Interviewer: What surface does this nanobody cover?

Designer: A largely helical face of the nucleoid-associated protein AXE80_03660 from Wenyingzhuangia, where nonpolar side chains lie among lysines and glutamates. Every structure and binding outcome here is a computer prediction, based on how a model rates the interface, and none is measured.

Interviewer: The target sequence is: MFGDMSKMMSQLQDAKKNVEEAKLRLNDILIESNSGNGLINITITASKQVKKIDVNENLLSDKEALEDYLILALNEAITKADKIQEQEMAIAAKKGMDFGL

The starting nanobody is: QLQLVETGGGLVKPGGSLRLSCVVSGFTSRVNLDAWVRQAPGKELEWVSDITDVIDSIYYADSVKGRFTISTDNAKNTLYLQMSSLKPEDTAVYYCARLQILSESLGVYWGQGTQVTVSS

Predicted structure:
């Protein structure tokens, strides 16, 4: 055990606070994905809330293509959101720990 | 729970090298901050180096920059500190530490420490 736990406990509290604040800010980070060479464009937040789906009119008569491209764009957006969440949490936690910059 | 075990400490002459290892066992997550911290006799804790793979971030204290290299081997769940050009002022107990980020909490884990002695 360390002989001076008070500094470490303070850094842990700062890291926890920063991570909690970063989780809230995920709602404001926008992620875009597309499929079909731009025939479908999707915007979600880093917290995985879908904000916009833009479907090119040319797809409205092709149900299977529409469904396939929608799946591709959504899955790509979700993967991007996972990566951004991990990065934002790590940045926030590191800032709170004050490793001597 | 998570356990960290340091190895690789010992007695070495000035100018020599040592490689410290920290083996992590137990439940792990993808988002971790790994660090080496040292305490010289009668001194405060000093943050030596840290690494956060997910953001490609590495930090070194000015006192060790250019001489120490931190790295990880995720396949072995091991954190390393390669120390070279060692000086008497590097004499300390070296601890590895991990801040593990989970969806609902943060966990902080420390190893038992390994002694490094740099002496003629």
């Amino acid at each position: 055990m360390f002989g001076d736990m008070s500094k470490m406990m303070s850094q842990l509290q700062d890291a926890k606070k920063n991570v909690e604040e970063a989780k809230l800010r995920l709602n404001d980070i926008l992620i875009e994905s597309n499929s079909g060479n731009g025939l479908i464009n999707i915007t979600i937040t880093a917290s995985k809330q879908v904000k916009k789906i833009d479907v090119n009119e040319n797809l409205l008569s092709d149900k299977e293509a529409l469904e396939d491209y929608l799946i591709l764009a959504l899955n790509e957006a979700i993967t991007k959101a996972d990566k951004i969440q991990e990065q934002e949490m790590a940045i926030a936690a590191k800032k709170g720990m004050d490793f001597g910059l | 729970q998570l356990q960290l075990v340091e190895t690789g400490g010992g007695l070495v002459k000035p100018g020599g090298s040592l490689r410290l290892s920290c083996v992590v066992s137990g439940f792990t997550s993808r988002v971790n901050l790994d660090a080496w911290v040292r305490q010289a006799p009668g001194k405060e804790l000093e943050w030596v180096s840290d690494i956060t793979d997910v953001i490609d971030s590495i930090y070194y204290a000015d006192s060790v920059k250019g001489r120490f290299t931190i790295s990880t081997d995720n396949a072995k769940n091991t954190l390393y500190l390669q120390m070279s050009s060692l000086k008497p002022e590097d004499t300390a107990v070296y601890y590895c530490a991990r801040l593990q980020i989970l969806s609902e909490s943060l966990g902080v884990y420390w190893g038992q420490g390994t002694q490094v002695t740099v002496s003629s």

Numbering runs sequentially along each chain, without an antibody scheme. Each round alters the parent sequence, meaning the best design so far. What does Leu99→Ile do in the binder's CDR3?

Designer: It is predicted to be harmless, with no real gain, so the parent stays. Leucine only grazes target Leu12, Ala15, Ala93 and Met97. Isoleucine rests more firmly against Leu12 and Met97, but the two similarly sized hydrophobes seem interchangeable here.

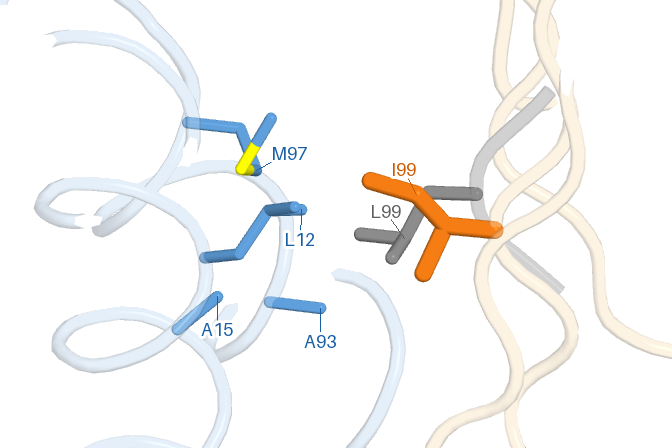
Leu99→Ile near target Leu12, Ala15, Ala93 and Met97, with the old side chain gray, the new one orange and target residues blue. Here and below, any dashes link polar atoms that lie close in one sampled model; a bond that most other predictions lack is treated as absent in the text.

Interviewer: And Asp50→Tyr, in CDR2?

Designer: A large predicted loss. Aspartate forms a salt bridge with target Lys94 and touches Phe99. The variant has no reliable placement, so I can only infer that losing the charge, adding a bulky ring, or both are responsible.

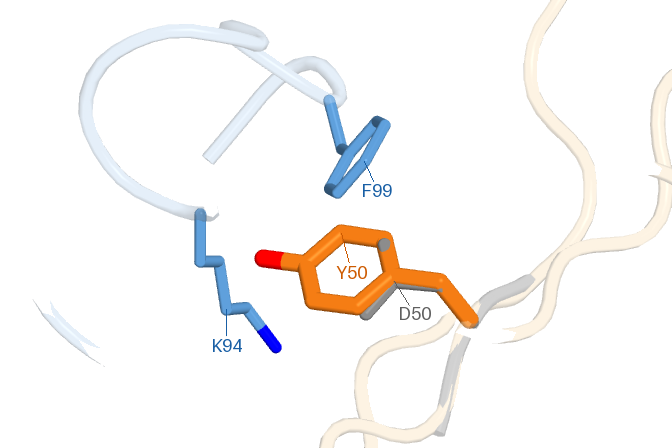
Asp50→Tyr laid onto the parent's pose, with target Lys94 and Phe99.

Interviewer: What about Arg30→Ser in CDR1 together with Asp50→Met?

Designer: That scores far below the parent. It removes the charges behind two salt bridges, to target Glu86 and Lys94 respectively, and the binder's position becomes uncertain. This round cannot divide the blame.

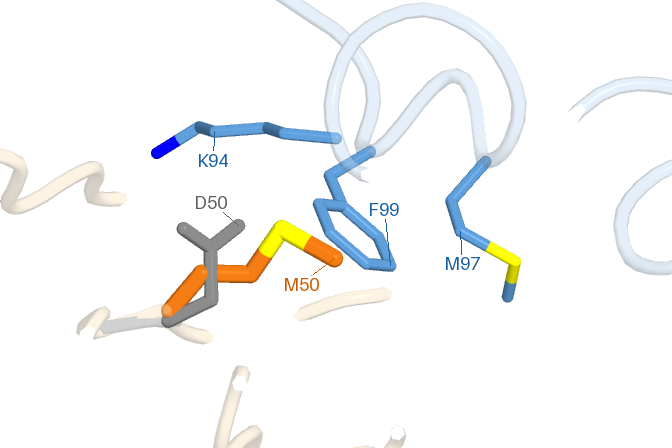
Asp50→Met laid onto the parent's pose, with target Lys94, Met97 and Phe99.

Interviewer: How does Ile55→Asp fare in CDR2?

Designer: It is predicted to be very harmful. Isoleucine lies against target Gln87, Ala90 and Ile91. No dependable pose emerges with aspartate, plausibly because a short, charged group is costly to bury against a mostly nonpolar patch.

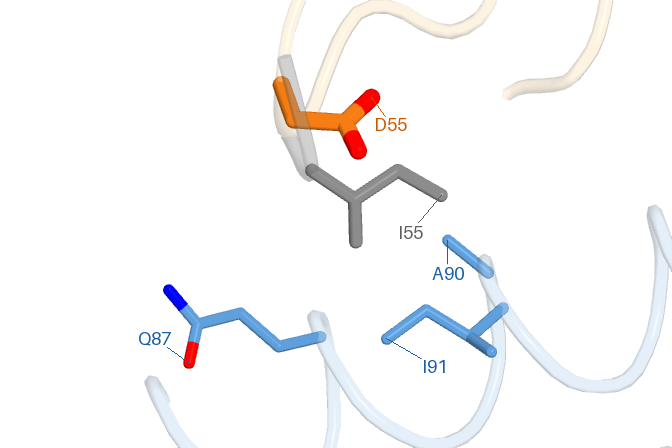
Ile55→Asp with target Gln87, Ala90 and Ile91.

Interviewer: Suppose Ile55→Met comes with Leu106→Trp in CDR3?

Designer: The predicted loss is large. Binder Ile55 covers that same patch, while Leu106 meets target Ala15, Lys16 and Val19. Methionine is more flexible and tryptophan much bigger, so either could spoil the fit, and there is no trustworthy structure to say which.

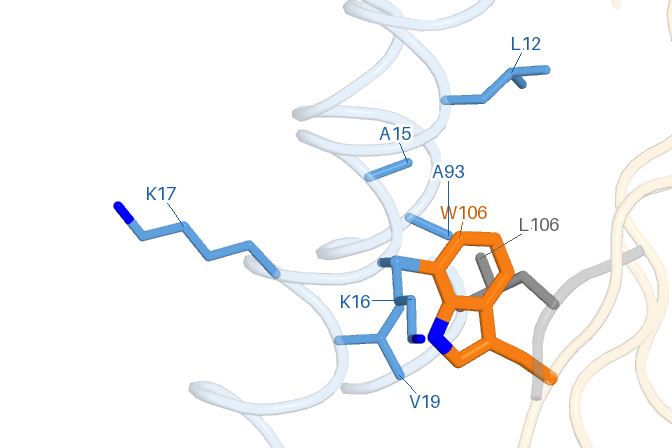
Leu106→Trp with target residues including Ala15, Lys16 and Val19.

Interviewer: Take Val31→Trp in CDR1 with Leu99→Val.

Designer: The pair scores far below the parent. Binder Val31 nestles against target Glu86 and Ala90, where tryptophan may not fit, and valine shortens the already light reach of position 99. The variant cannot be placed with confidence, and neither swap is isolated.

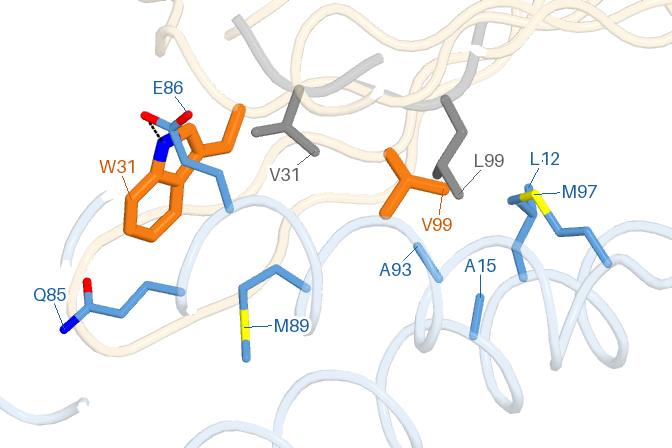
Val31→Trp and Leu99→Val with target residues including Leu12, Glu86, Met89 and Met97.

Interviewer: What happens with Arg30→Tyr plus Ile101→Leu in CDR3?

Designer: They score about level with the parent, which stays. Tyrosine gives up the salt bridge to target Glu86 and finds no stable partner. Leucine keeps isoleucine's contacts with target Met89 and Ala93 and adds Val19 and Ala90. The binder also shifts, so small gains and losses may cancel.

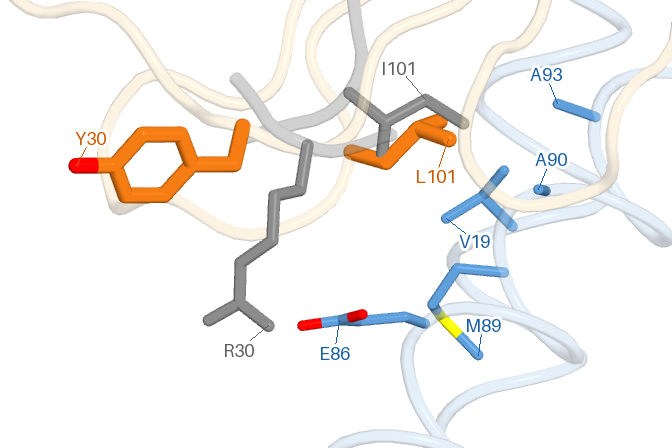
Ile101→Leu and Arg30→Tyr with target Val19, Glu86, Met89, Ala90 and Ala93.

Interviewer: And Asp50→Leu?

Designer: A clear predicted loss. Leucine is close to aspartate in shape but cannot pair with target Lys94, and the pose is unresolved. All three variants with an uncharged residue here fall behind, which suggests the negative charge matters.

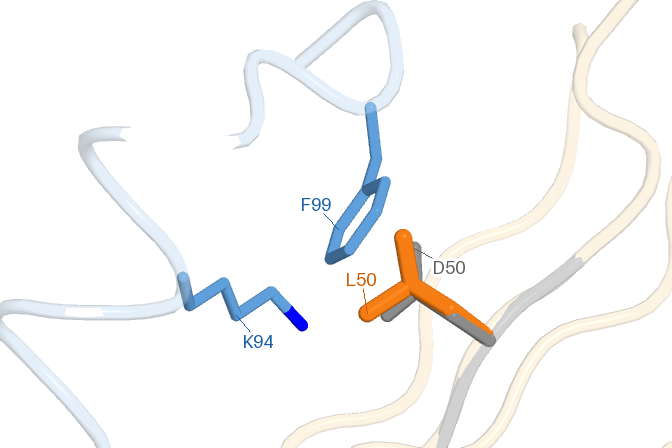
Asp50→Leu laid onto the parent's pose, with target Lys94 and Phe99.

Interviewer: What does Arg30→Gly do?

Designer: It is predicted to be harmless, though it isn't kept. The bridge to target Glu86 disappears, while binder Leu45 picks up contacts with target Asp4. That bridge looks dispensable, perhaps because water competes for it, making Asp50→Met the likelier culprit in its pairing with Arg30→Ser.

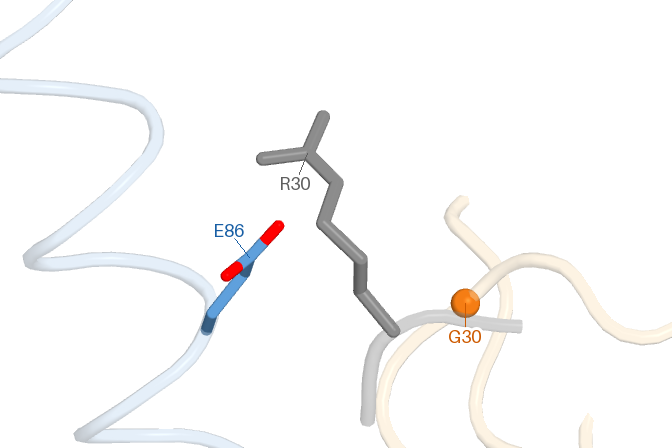
Arg30→Gly with target Glu86.

Interviewer: Next door, Val31→Lys?

Designer: It scores far below the parent. Lysine might seem a partner for target Glu86, but no convincing pose results. Valine's snug place against Glu86 and Ala90 probably suits a small nonpolar group, which also fits the tryptophan variant.

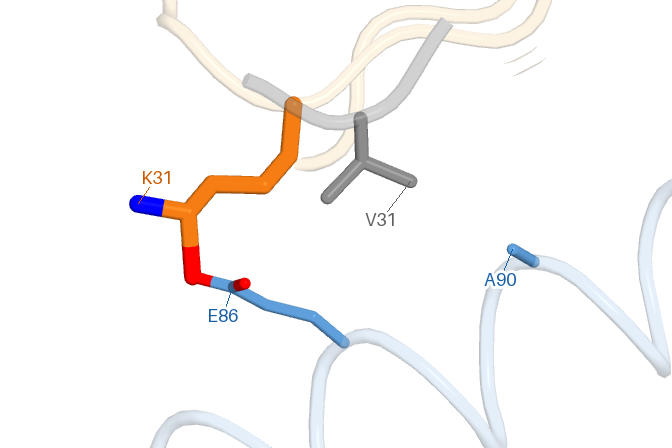
Val31→Lys with target Glu86 and Ala90.

Interviewer: How about Leu106→Ile?

Designer: The prediction is essentially unchanged, and so the parent stands. Isoleucine keeps target Lys16 and Val19, trades Ala15 for Glu20, and hydrogen-bonds to Lys16 through its backbone. Elsewhere, binder Glu44 gains a salt bridge to target Lys7. These rearrangements bring no net benefit.

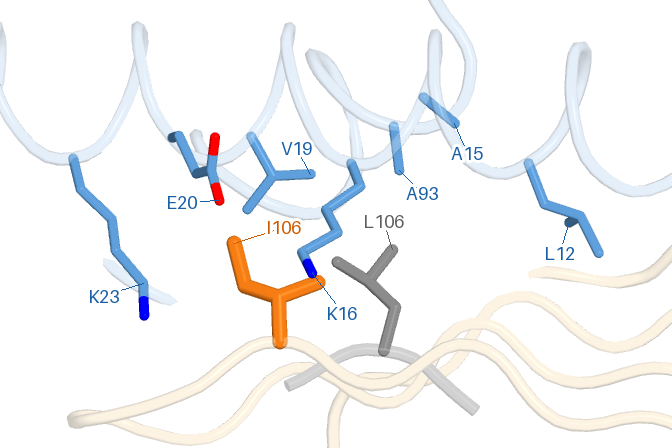
Leu106→Ile with target residues including Ala15, Lys16, Val19 and Glu20.

Interviewer: And Ser57→Trp in CDR2?

Designer: That swap is predicted to be harmful. Serine hydrogen-bonds to target Lys94, the partner of binder Asp50. Tryptophan removes the hydroxyl and may crowd the lysine, although its pose is too uncertain to show this.

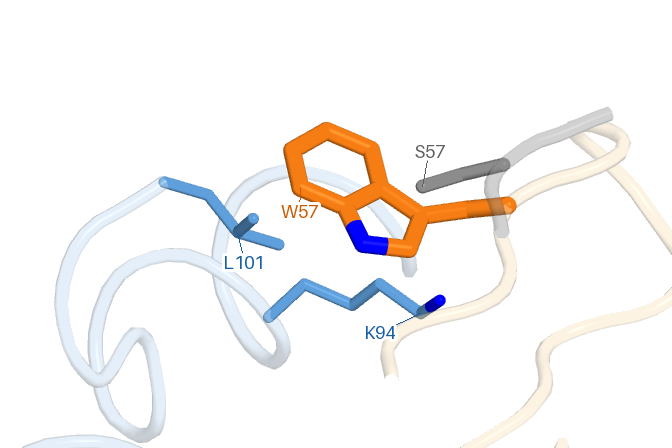
Ser57→Trp with the target's Lys94 and Leu101.

Interviewer: What about Ser103→Trp in CDR3?

Designer: A predicted gain, and this becomes the parent sequence. Serine offers only a backbone hydrogen bond to target Lys23. Tryptophan preserves it and spreads its ring over target Lys23, Leu26 and Met89, probably burying nonpolar surface that serine leaves exposed.

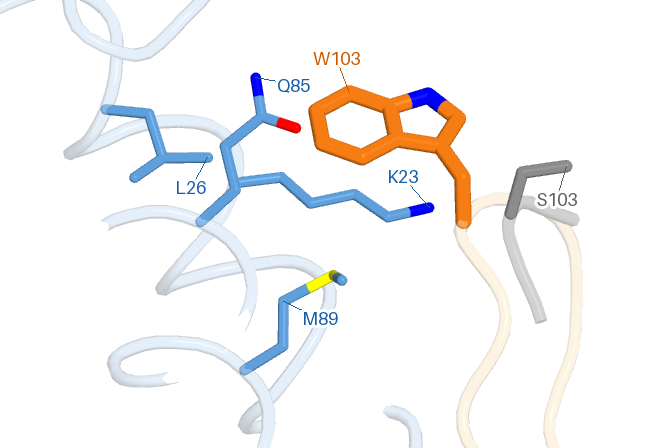
Ser103→Trp with target Lys23, Leu26, Gln85 and Met89.

Interviewer: Then Thr52→Ile in CDR2, combined with Trp103→Ser?

Designer: This scores below the new parent, so Thr52 and Trp103 stay. Isoleucine firms up threonine's faint contacts with target Ala90 and Lys94, but serine makes no lasting contact where the ring was. Given the previous round, losing tryptophan is the likely cause, and isoleucine's own effect is unknown.

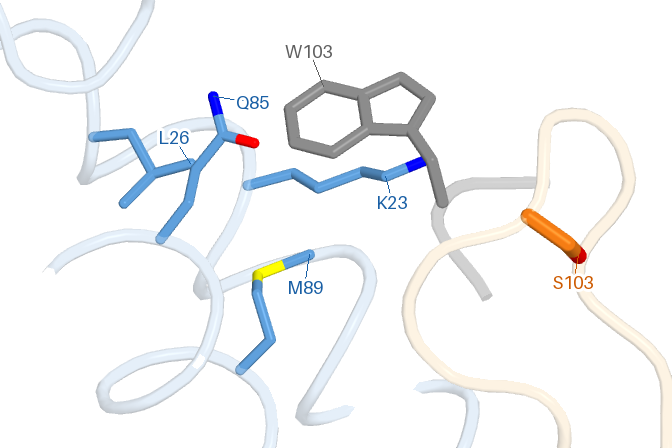
Trp103→Ser with target Lys23, Leu26, Gln85 and Met89.

Interviewer: How does Arg30→Lys compare?

Designer: It is predicted to be neutral, and arginine stays. Lysine still leans on target Glu86 but lacks the salt bridge, another sign that this pairing contributes little.

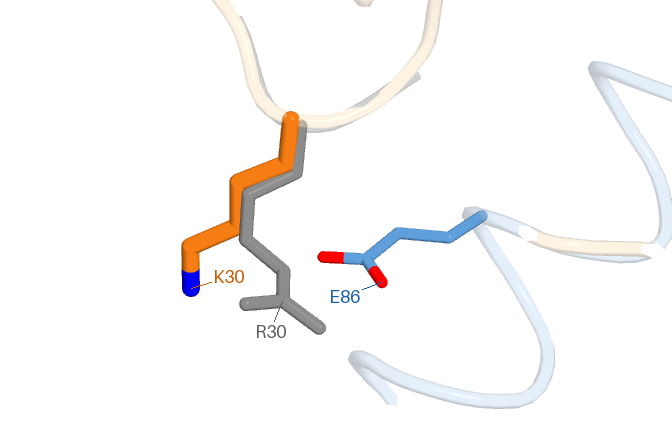
Arg30→Lys with target Glu86.

Interviewer: What of Leu33→Ile in CDR1 with Leu106→Phe?

Designer: Together they are predicted to be helpful, and both carry forward. Position 33 keeps target Lys94 and trades Phe99 for Ala93. Phenylalanine meets target Ala15, Lys16 and Val19, as leucine does, and binder Leu99 settles against target Leu12. A flat ring may cover that helix better, but neither swap can be credited alone.

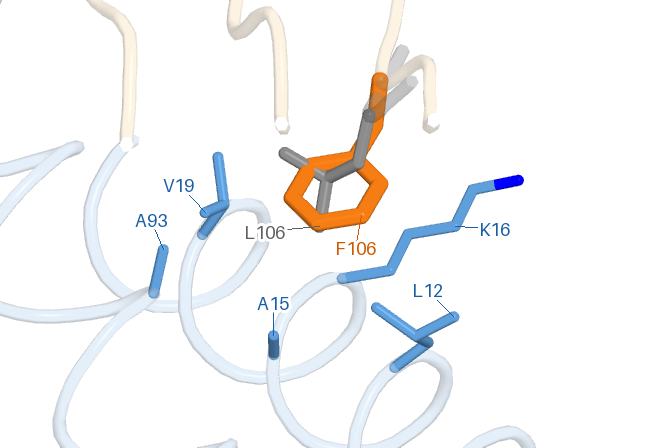
Leu106→Phe with target Leu12, Ala15, Lys16, Val19 and Ala93.

Interviewer: And Leu102→Ser in CDR3?

Designer: It scores above the parent and replaces it. Both side chains merely brush target Lys23 and Met89, so local contacts don't explain the gain. The effect may be indirect: binder Trp103 reaches target Ser47 and binder Arg30 bridges to target Asp82, while binder Ile33 leaves target Ala93 and Lys94.

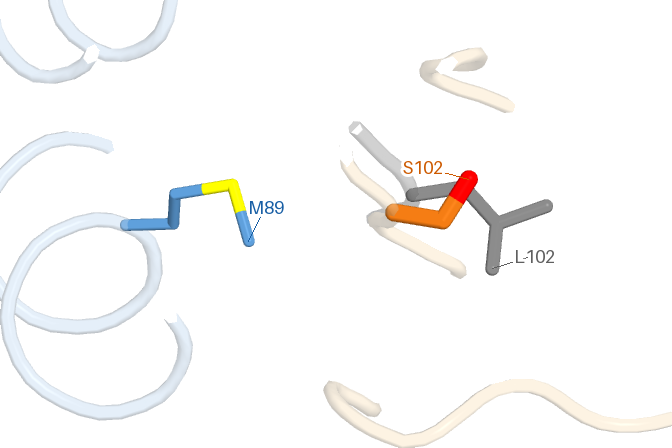
Leu102→Ser with target Met89.

Interviewer: What about Phe106→Gln with Val108→Ser, both in CDR3?

Designer: A predicted loss, so neither is kept. Glutamine retains target Val19 and hydrogen-bonds to Glu20, but lets go of Ala15 and Lys16. Serine touches target Leu12, as valine does. Polar groups probably cover this greasy stretch less well, though the two effects can't be separated.

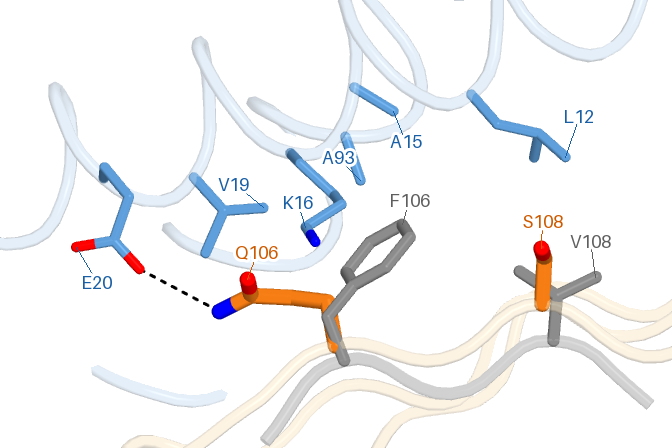
Phe106→Gln and Val108→Ser with target residues including Leu12, Ala15, Lys16, Val19 and Glu20.

Interviewer: Which design ranks highest overall?

Designer: The one carrying Leu33→Ile, Leu102→Ser, Ser103→Trp and Leu106→Phe. It scores far above the start, with moderate confidence in its predicted interface.

Its sequence is: QLQLVETGGGLVKPGGSLRLSCVVSGFTSRVNIDAWVRQAPGKELEWVSDITDVIDSIYYADSVKGRFTISTDNAKNTLYLQMSSLKPEDTAVYYCARLQISWESFGVYWGQGTQVTVSS

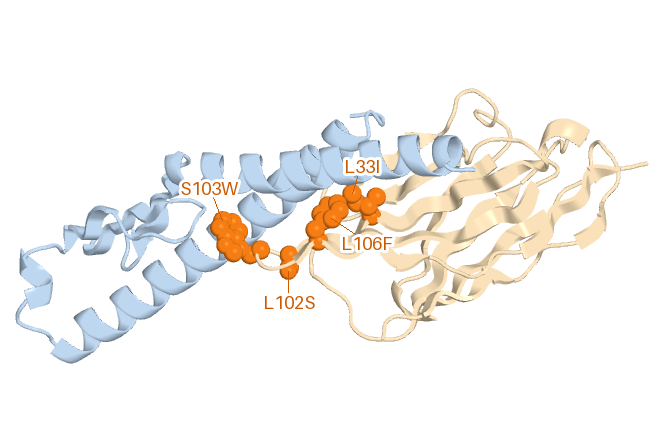
The final complex, with the target pale blue, the binder pale orange and side chains that differ from the start as orange spheres.

Interviewer: So what does this target want from a binder?

Designer: The predictions favor a negative charge at binder position 50 facing target Lys94, with a small polar residue at 57 alongside. They also favor compact hydrophobes, Val31 and Ile55, around target Ala90.

In CDR3 they favor nonpolar coverage: Trp103 against target Lys23 and Leu26, a hydrophobe at 106 over target Ala15, Lys16 and Val19, and valine at 108 on target Leu12. Phe106 is supported only together with Ile33. Serine is preferred to leucine at 102, for unclear reasons, while position 30 tolerates quite different side chains.

They argue against an uncharged residue at 50, lysine at 31, aspartate at 55, and making 106 and 108 polar together. Bulk needs the right site: tryptophan brings a predicted gain at 103 but a loss at 57, and the paired swaps that place it at 31 or 106 score far below their parent.